Target, a DUF2922 domain-containing protein from Clostridium: MSKTLKLKFSNASGKNVSINIPNISDAVTSDQVKLLTSDIISKAIFTSQGGSLKKVISADLVENKTTNLLQ

Starting antibody Fv, with heavy (HC) and light (LC) chains each numbered sequentially: VH: EVQLVQSGAEVKKPGSSVKVSCKASGGTFRNFAISWVRQAPGQGLEWMGGIIILIGFKNYAQKFQGRVTITADESTSTAYMELSSLRSEDTAVYYCARDELKNLNDAPSWGQGTLVTVSS VL: NFMLTQPHSVSESPGKTVTISCTRSSGGKIGKGIYWYQQRPGSAPTTVIYRANKRASGVPDRFSGSIDSSSNSASLTISGLKTEDEADYYCQSYGRSGFDLVFGGGTKLTVL

Computed backbone of the complex, before any changes:
Amino acid sequence: MSKTLKLKFSNASGKNVSINIPNISDAVTSDQVKLLTSDIISKAIFTSQGGSLKKVISADLVENKTTNLLQ
Amino acid sequence: EVQLVQSGAEVKKPGSSVKVSCKASGGTFRNFAISWVRQAPGQGLEWMGGIIILIGFKNYAQKFQGRVTITADESTSTAYMELSSLRSEDTAVYYCARDELKNLNDAPSWGQGTLVTVSS
Amino acid sequence: NFMLTQPHSVSESPGKTVTISCTRSSGGKIGKGIYWYQQRPGSAPTTVIYRANKRASGVPDRFSGSIDSSSNSASLTISGLKTEDEADYYCQSYGRSGFDLVFGGGTKLTVL
Repeated sequence: MSKTLKLKFSNASGKNVSINIPNISDAVTSDQVKLLTSDIISKAIFTSQGGSLKKVISADLVENKTTNLLQ
Repeated sequence: EVQLVQSGAEVKKPGSSVKVSCKASGGTFRNFAISWVRQAPGQGLEWMGGIIILIGFKNYAQKFQGRVTITADESTSTAYMELSSLRSEDTAVYYCARDELKNLNDAPSWGQGTLVTVSS
Repeated sequence: NFMLTQPHSVSESPGKTVTISCTRSSGGKIGKGIYWYQQRPGSAPTTVIYRANKRASGVPDRFSGSIDSSSNSASLTISGLKTEDEADYYCQSYGRSGFDLVFGGGTKLTVL
């Protein structure tokens, strides 16, 4: 079982850019995510067609569970 | 100043595994992004994979997927790279390199390198 | 992933200026997430430029980095060239996922 961190940023053109980070530790915290997203912007890690990433729109930790209903 | 000290040179037989260590001193280890980069004789730098310790995220180059395992131990401030099913073309110097999250005034640091020789 | 293309070799006389290019292939724009490493024979790489134009600690101001958006390239410029600058130079960026690294093929600088 693993979780995906779904990050959404806006770029200089006002367009949304999404970044998915799979297989994240269950122990990840909001403060750690804020540190990571700030670092992504500050270090210009991602280049987009609409320019540099400017701000964080959302950061979601998503987990998919499958339950077998045929018992 | 962050220093990265790697384990010593190794001679390995084909089909075996090697585990290289990279011990950090200085900085805040939890905030490191550590990459493993190798260099075959006379060749350029080749990224193998890395770990963002803070969030436990590991990423591997497709070429090494299934053969490489990267881990970190916060209690000893040490990162590890294990390469399995060794072949002669895996003969190279293996480097660890790190960058630190939120530290915009700090340049990446490199370890001294670990020579791994794969021969029968 | 994309490629970062560097000239295989460059040479220049002491005291002169050399520029080493690093061009990103199509499929995206080069950004400020560009790094330059110096590797002398038998030694580990060391960082000379990080984040396109920042000098690492102890690196002389004769080393500088820049980006040219029109040619989709980064450049390392070394003025006042010295014999100790003779080394291999690699550029590096982040790859498409943002968490992988892409290295240029390297440039051998010879100081005649």

All structures and outcomes below were predicted by computation, and none was measured in an experiment.

## Design 1: LC Y94->D

LC Y94 in CDR-L3, which packed against target I45, was mutated to aspartate. The design was predicted to bind worse than the starting Fv, which remained the parent. It could not be placed reliably on the target, perhaps because a short, charged side chain is a poor partner for isoleucine.

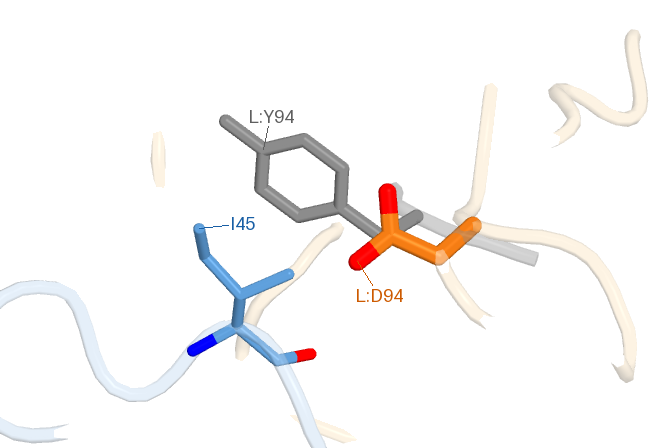
LC Y94->D beside target I45, with the old side chain gray, the new one orange and the target blue. Dashes in these pictures mark polar contacts in a single prediction; the text follows the consensus of the predictions, so the two can differ.

## Design 2: HC N103->W

Tryptophan replaced HC N103, a CDR-H3 residue that only grazed target K43. This design ranked far lower and was dropped. Its binding mode was uncertain, but a bulky indole may not fit where the loop meets the target.

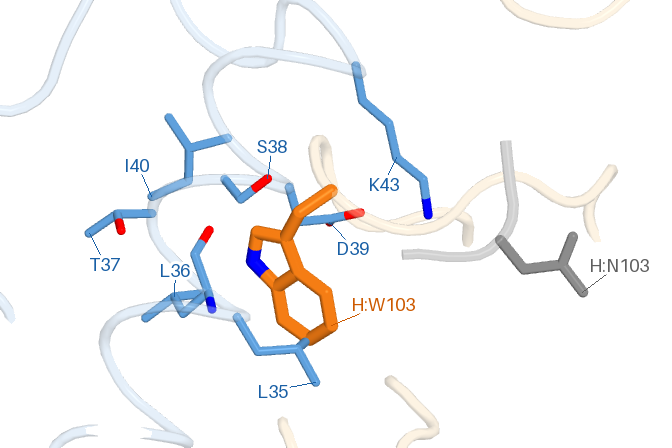
HC N103->W laid onto the parent's pose, with target L35 through I40 and K43.

## Design 3: HC L101->I

HC L101 in CDR-H3 lay against L35, L36 and D39 of the target helix and was changed to isoleucine. The mutation was predicted to stabilize the complex, and this design became the parent. HC I101 still packed against target L35 and D39, while HC I55 picked up target L36 and lost its backbone hydrogen bond to target S25. Branching nearer the backbone may have suited the helix surface while keeping the contact hydrophobic.

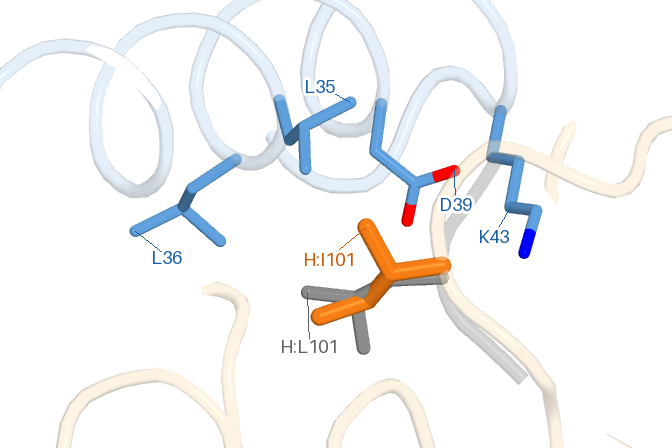
HC L101->I with target L35, L36, D39 and K43.

## Design 4: HC F57->L

HC F57 in CDR-H2, which covered I21 and P22 on a target strand, became leucine. Predicted binding was much worse, so the parent was kept. No dependable pose emerged, which suggests that hydrophobicity alone could not replace the flat ring.

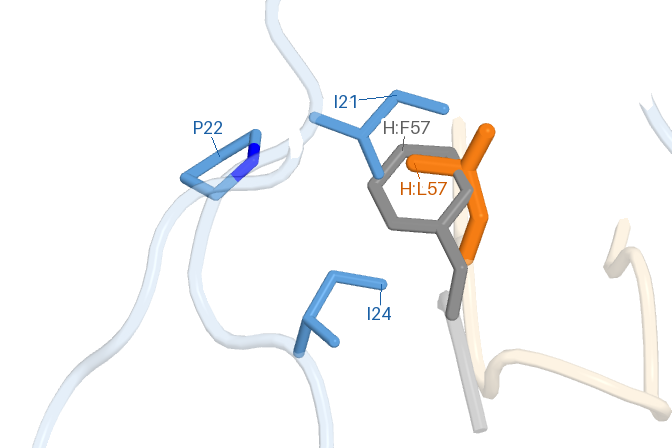
HC F57->L with target I21, P22 and I24.

## Design 5: LC G98->M

Methionine was placed at LC G98 in CDR-L3, where glycine had made only slight contact with target I45 and F46. The design ranked lower than the parent and was set aside. The methionine reached target I19, I21, I40 and F46, but HC L54, I55 and F57 lost their packing on target L35, V28 and P22, respectively. The added bulk may have eased CDR-H2 away from the target.

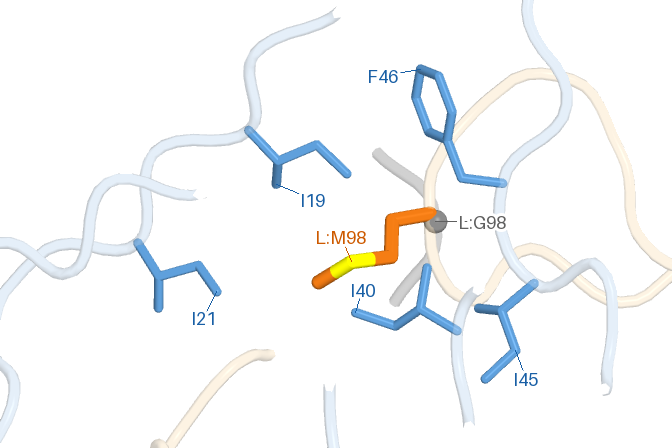
LC G98->M with target I19, I21, I40, I45 and F46.

## Design 6: HC E100->D

HC E100 in CDR-H3, whose backbone hydrogen-bonded to target K43, was shortened to aspartate. The mutation was predicted to be harmful and was not kept. The modelled complex was too uncertain to interpret. Since the charge was unchanged, side-chain length or loop shape may have mattered.

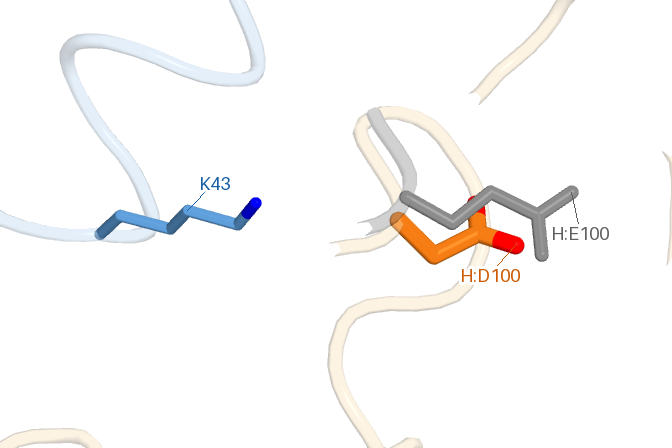
HC E100->D beside target K43.

## Design 7: HC L104->D

HC L104 in CDR-H3 rested on target S42 and K43 before its mutation to aspartate. The design was predicted to bind better and took over as the parent. The aspartate only brushed target S42, and HC I55 regained its backbone hydrogen bond to target S25. A small polar residue probably suited this polar end of the helix better than leucine did.

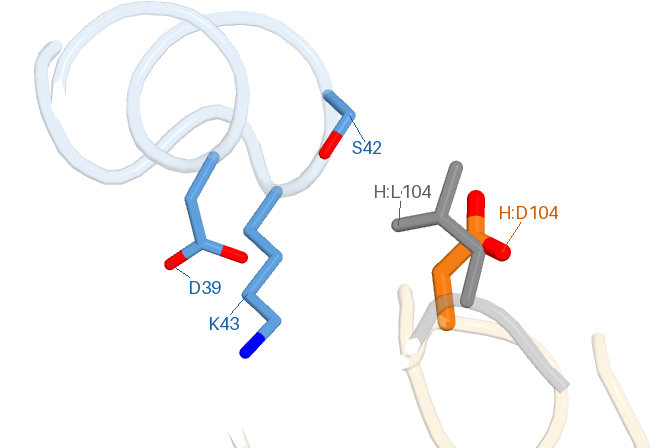
HC L104->D with target D39, S42 and K43.

## Design 8: HC K102->G

Glycine replaced HC K102 in CDR-H3, which had packed against target L35 and made a backbone hydrogen bond to target D39. The mutation was predicted to be helpful and was carried into the next parent. The packing disappeared, but the hydrogen bond survived, and the backbone of HC N103 gained another to target K43. Glycine may have let the loop settle against the helix, outweighing a new like-charge approach between HC D104 and target D39.

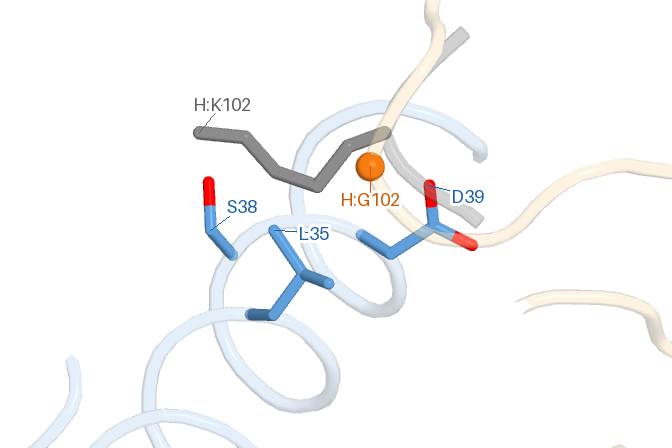
HC K102->G with target L35, S38 and D39.

## Design 9: HC I55->D

HC I55 in CDR-H2 sat among target I21, I24, V28 and L36, its backbone bonded to that of target S25. Changing it to aspartate was predicted to destabilize the complex severely, and the parent was retained. No trustworthy pose was found, consistent with the cost of burying a charge in a hydrophobic pocket.

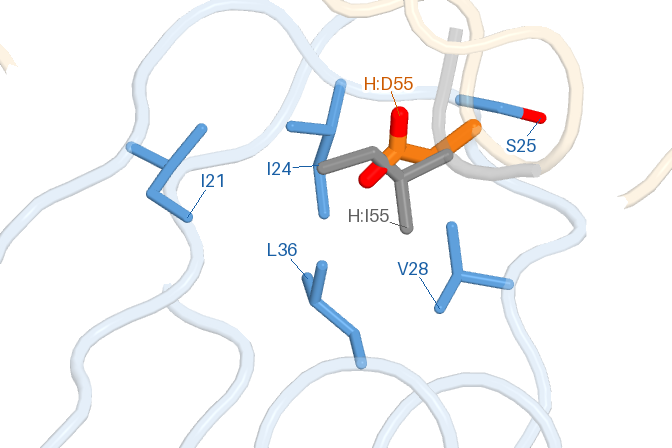
HC I55->D laid onto the parent's pose, with target I21, I24, S25, V28 and L36.

## Design 10: HC R30->K

HC R30 in CDR-H1, in marginal contact with target Q32, became lysine. The swap was predicted to be harmless but was not adopted. Lysine made equally little contact, so there was probably little to gain or lose.

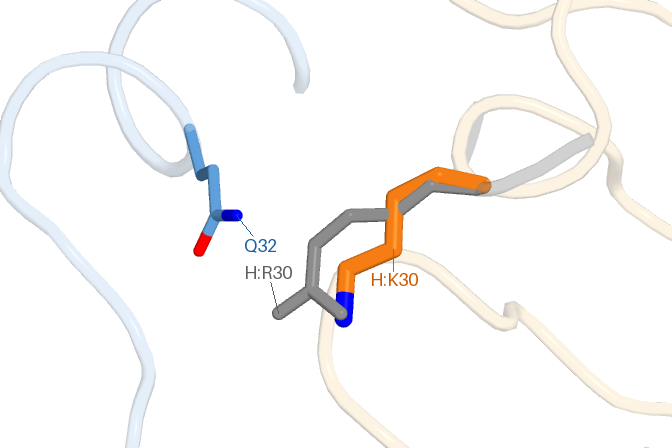
HC R30->K beside target Q32.

## Design 11: HC F57->Y

Mutation to tyrosine added a hydroxyl to HC F57, the ring lying over target I21 and P22. The design ranked about level with the parent, which stayed in place. Tyrosine preserved that packing, and LC F99 gained contact with target L36. The shared aromatic ring seems to have been what counted.

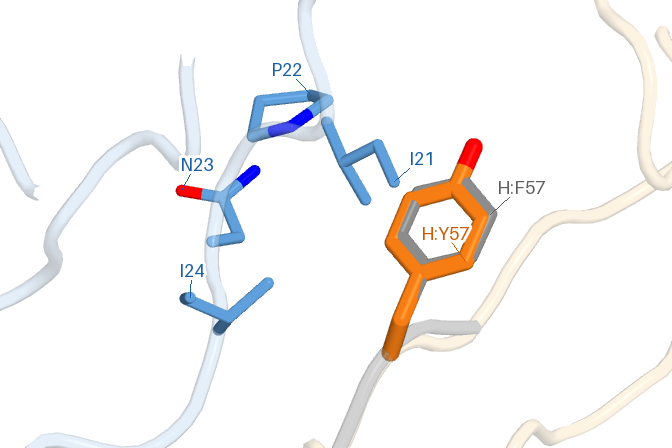
HC F57->Y with target I21, P22, N23 and I24.

## Design 12: LC R51->Q

LC R51 in CDR-L2, which hydrogen-bonded to the backbone of target S42, was changed to glutamine. The design was predicted to bind about as well as the parent and did not replace it. Glutamine lost the bond and only skimmed target S42 and K43, suggesting that the bond contributed little.

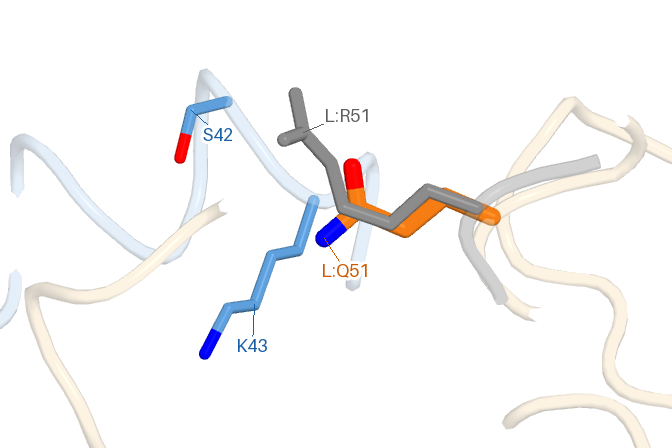
LC R51->Q with target S42 and K43.

## Design 13: LC F99->P

Proline replaced LC F99 in CDR-L3, whose ring nestled against target I21, I40, I45 and F46. The design ranked far lower and was discarded. Proline scarcely reached target I45, and the Fv shifted. LC R51 and Y94 made new contacts around target S42 and K43, while HC I55 lost its hold on target S25 and V28, and HC F57 on target P22. The ring probably helped anchor the whole binding orientation.

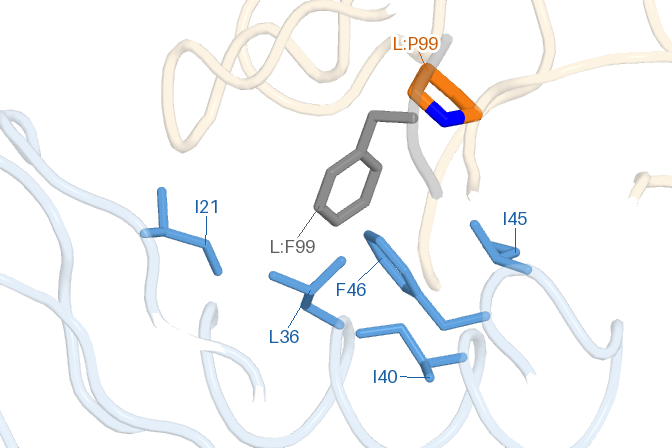
LC F99->P with target I21, L36, I40, I45 and F46.

## Design 14: HC R30->H

HC R30, at the fringe of the interface near target Q32, was mutated to histidine. The predicted effect was neutral, leaving the parent unchanged. Histidine did hydrogen-bond to target Q32, but such a peripheral bond may offer little over bonding to water.

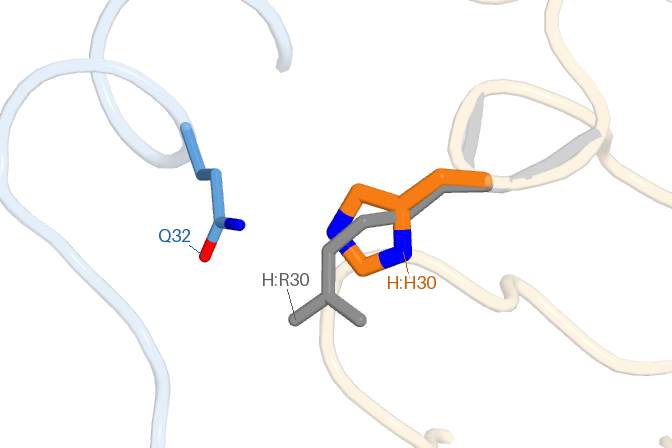
HC R30->H beside target Q32.

## Design 15: HC E100->W

HC E100, which met target K43 through a backbone hydrogen bond, became tryptophan. The mutation was predicted to be very harmful and was rejected. The bond persisted and LC R51 gained packing on target K43, so the contacts did not explain the drop. Together with the aspartate result, it suggests that both the charge and the shape of glutamate mattered.

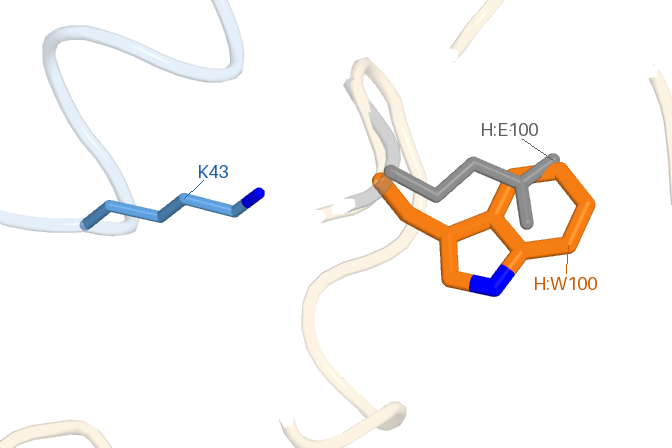
HC E100->W beside target K43.

## Design 16: LC G98->I

Isoleucine replaced LC G98, which lay just within reach of target I45 and F46. The design was predicted to bind much worse and was not carried forward. Isoleucine packed against target I21, I40 and I45, the very contacts that neighboring LC F99 lost. As with methionine, a side chain here appeared to displace more useful interactions.

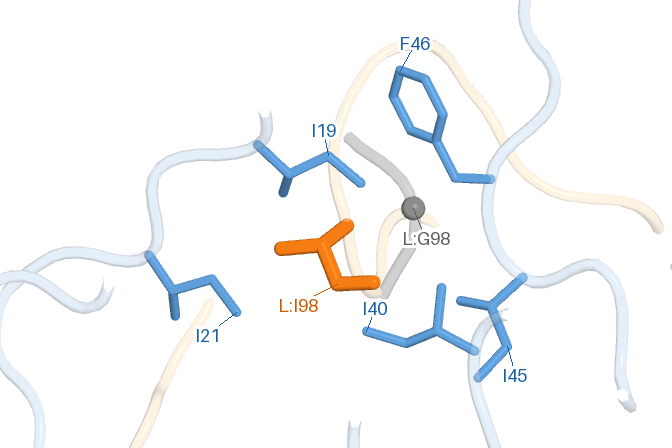
LC G98->I with target I19, I21, I40, I45 and F46.

## Design 17: LC Y94->V

LC Y94, packed against target I45, was mutated to valine. This was predicted to destabilize the complex greatly, so the parent was kept. Valine still touched target I45, but LC F99 lost target I40 and I45, and HC N103 lost its backbone bond to target K43. The tyrosine ring may support the surrounding loops in a way that neither valine nor aspartate could.

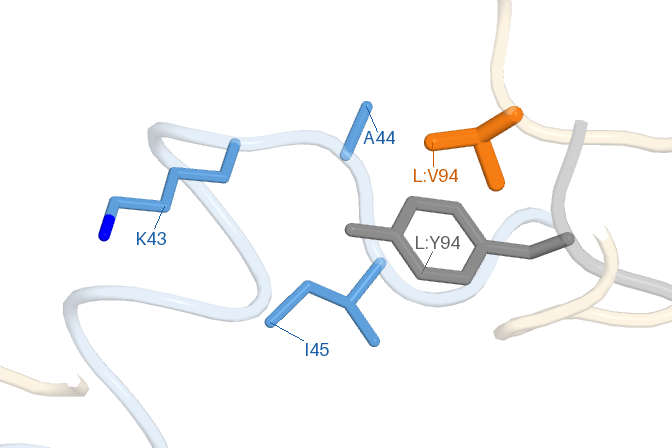
LC Y94->V with target K43, A44 and I45.

## Design 18: HC F57->M

Methionine took the place of HC F57 over target I21 and P22. The design ranked lower and was dropped. Methionine held on to target I21 but not P22. Given the leucine and tyrosine results, an aromatic ring was probably needed to span this stretch of strand.

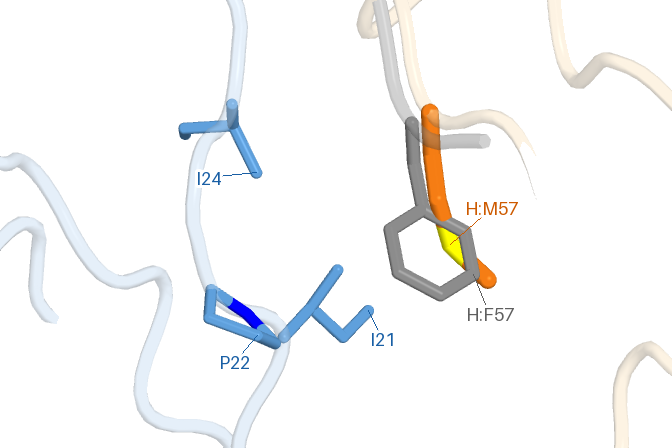
HC F57->M with target I21, P22 and I24.

## Final design and target preferences

Design 8 was the best overall. It carried HC L101->I, HC K102->G and HC L104->D, ranked far higher than the starting Fv, and had a confidently predicted interface.

Final sequence: VH: EVQLVQSGAEVKKPGSSVKVSCKASGGTFRNFAISWVRQAPGQGLEWMGGIIILIGFKNYAQKFQGRVTITADESTSTAYMELSSLRSEDTAVYYCARDEIGNDNDAPSWGQGTLVTVSS VL: NFMLTQPHSVSESPGKTVTISCTRSSGGKIGKGIYWYQQRPGSAPTTVIYRANKRASGVPDRFSGSIDSSSNSASLTISGLKTEDEADYYCQSYGRSGFDLVFGGGTKLTVL

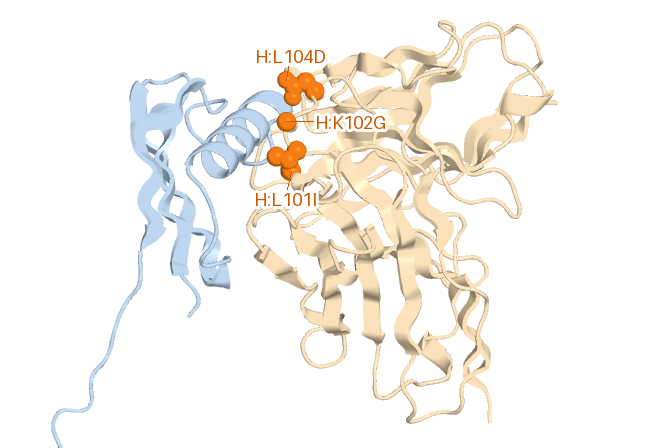
The final complex, with the target pale blue, the Fv pale orange and side chains that differ from the start as orange spheres.

The predictions favored hydrophobic anchors on the target's nonpolar face: HC I55 among target I21, I24, V28 and L36, phenylalanine or tyrosine at HC 57 over target I21 and P22, LC F99 against target I21, I40, I45 and F46, and LC Y94 beside target I45.

Along the target helix, they favored isoleucine at HC 101, glycine at HC 102 and aspartate at HC 104, which hydrogen-bonded to target S42 in the final model. CDR-H3 held target D39 and K43 through backbone hydrogen bonds, and HC D99, never mutated, formed a salt bridge with target K43. HC 30 and LC 51 tolerated the substitutions tried.

The predictions disfavored aspartate at HC 55, loss of the rings at HC 57, LC 94 or LC 99, added bulk at LC 98 or HC 103, and either replacement of HC E100. New contacts did not help when they came at the expense of the existing anchors.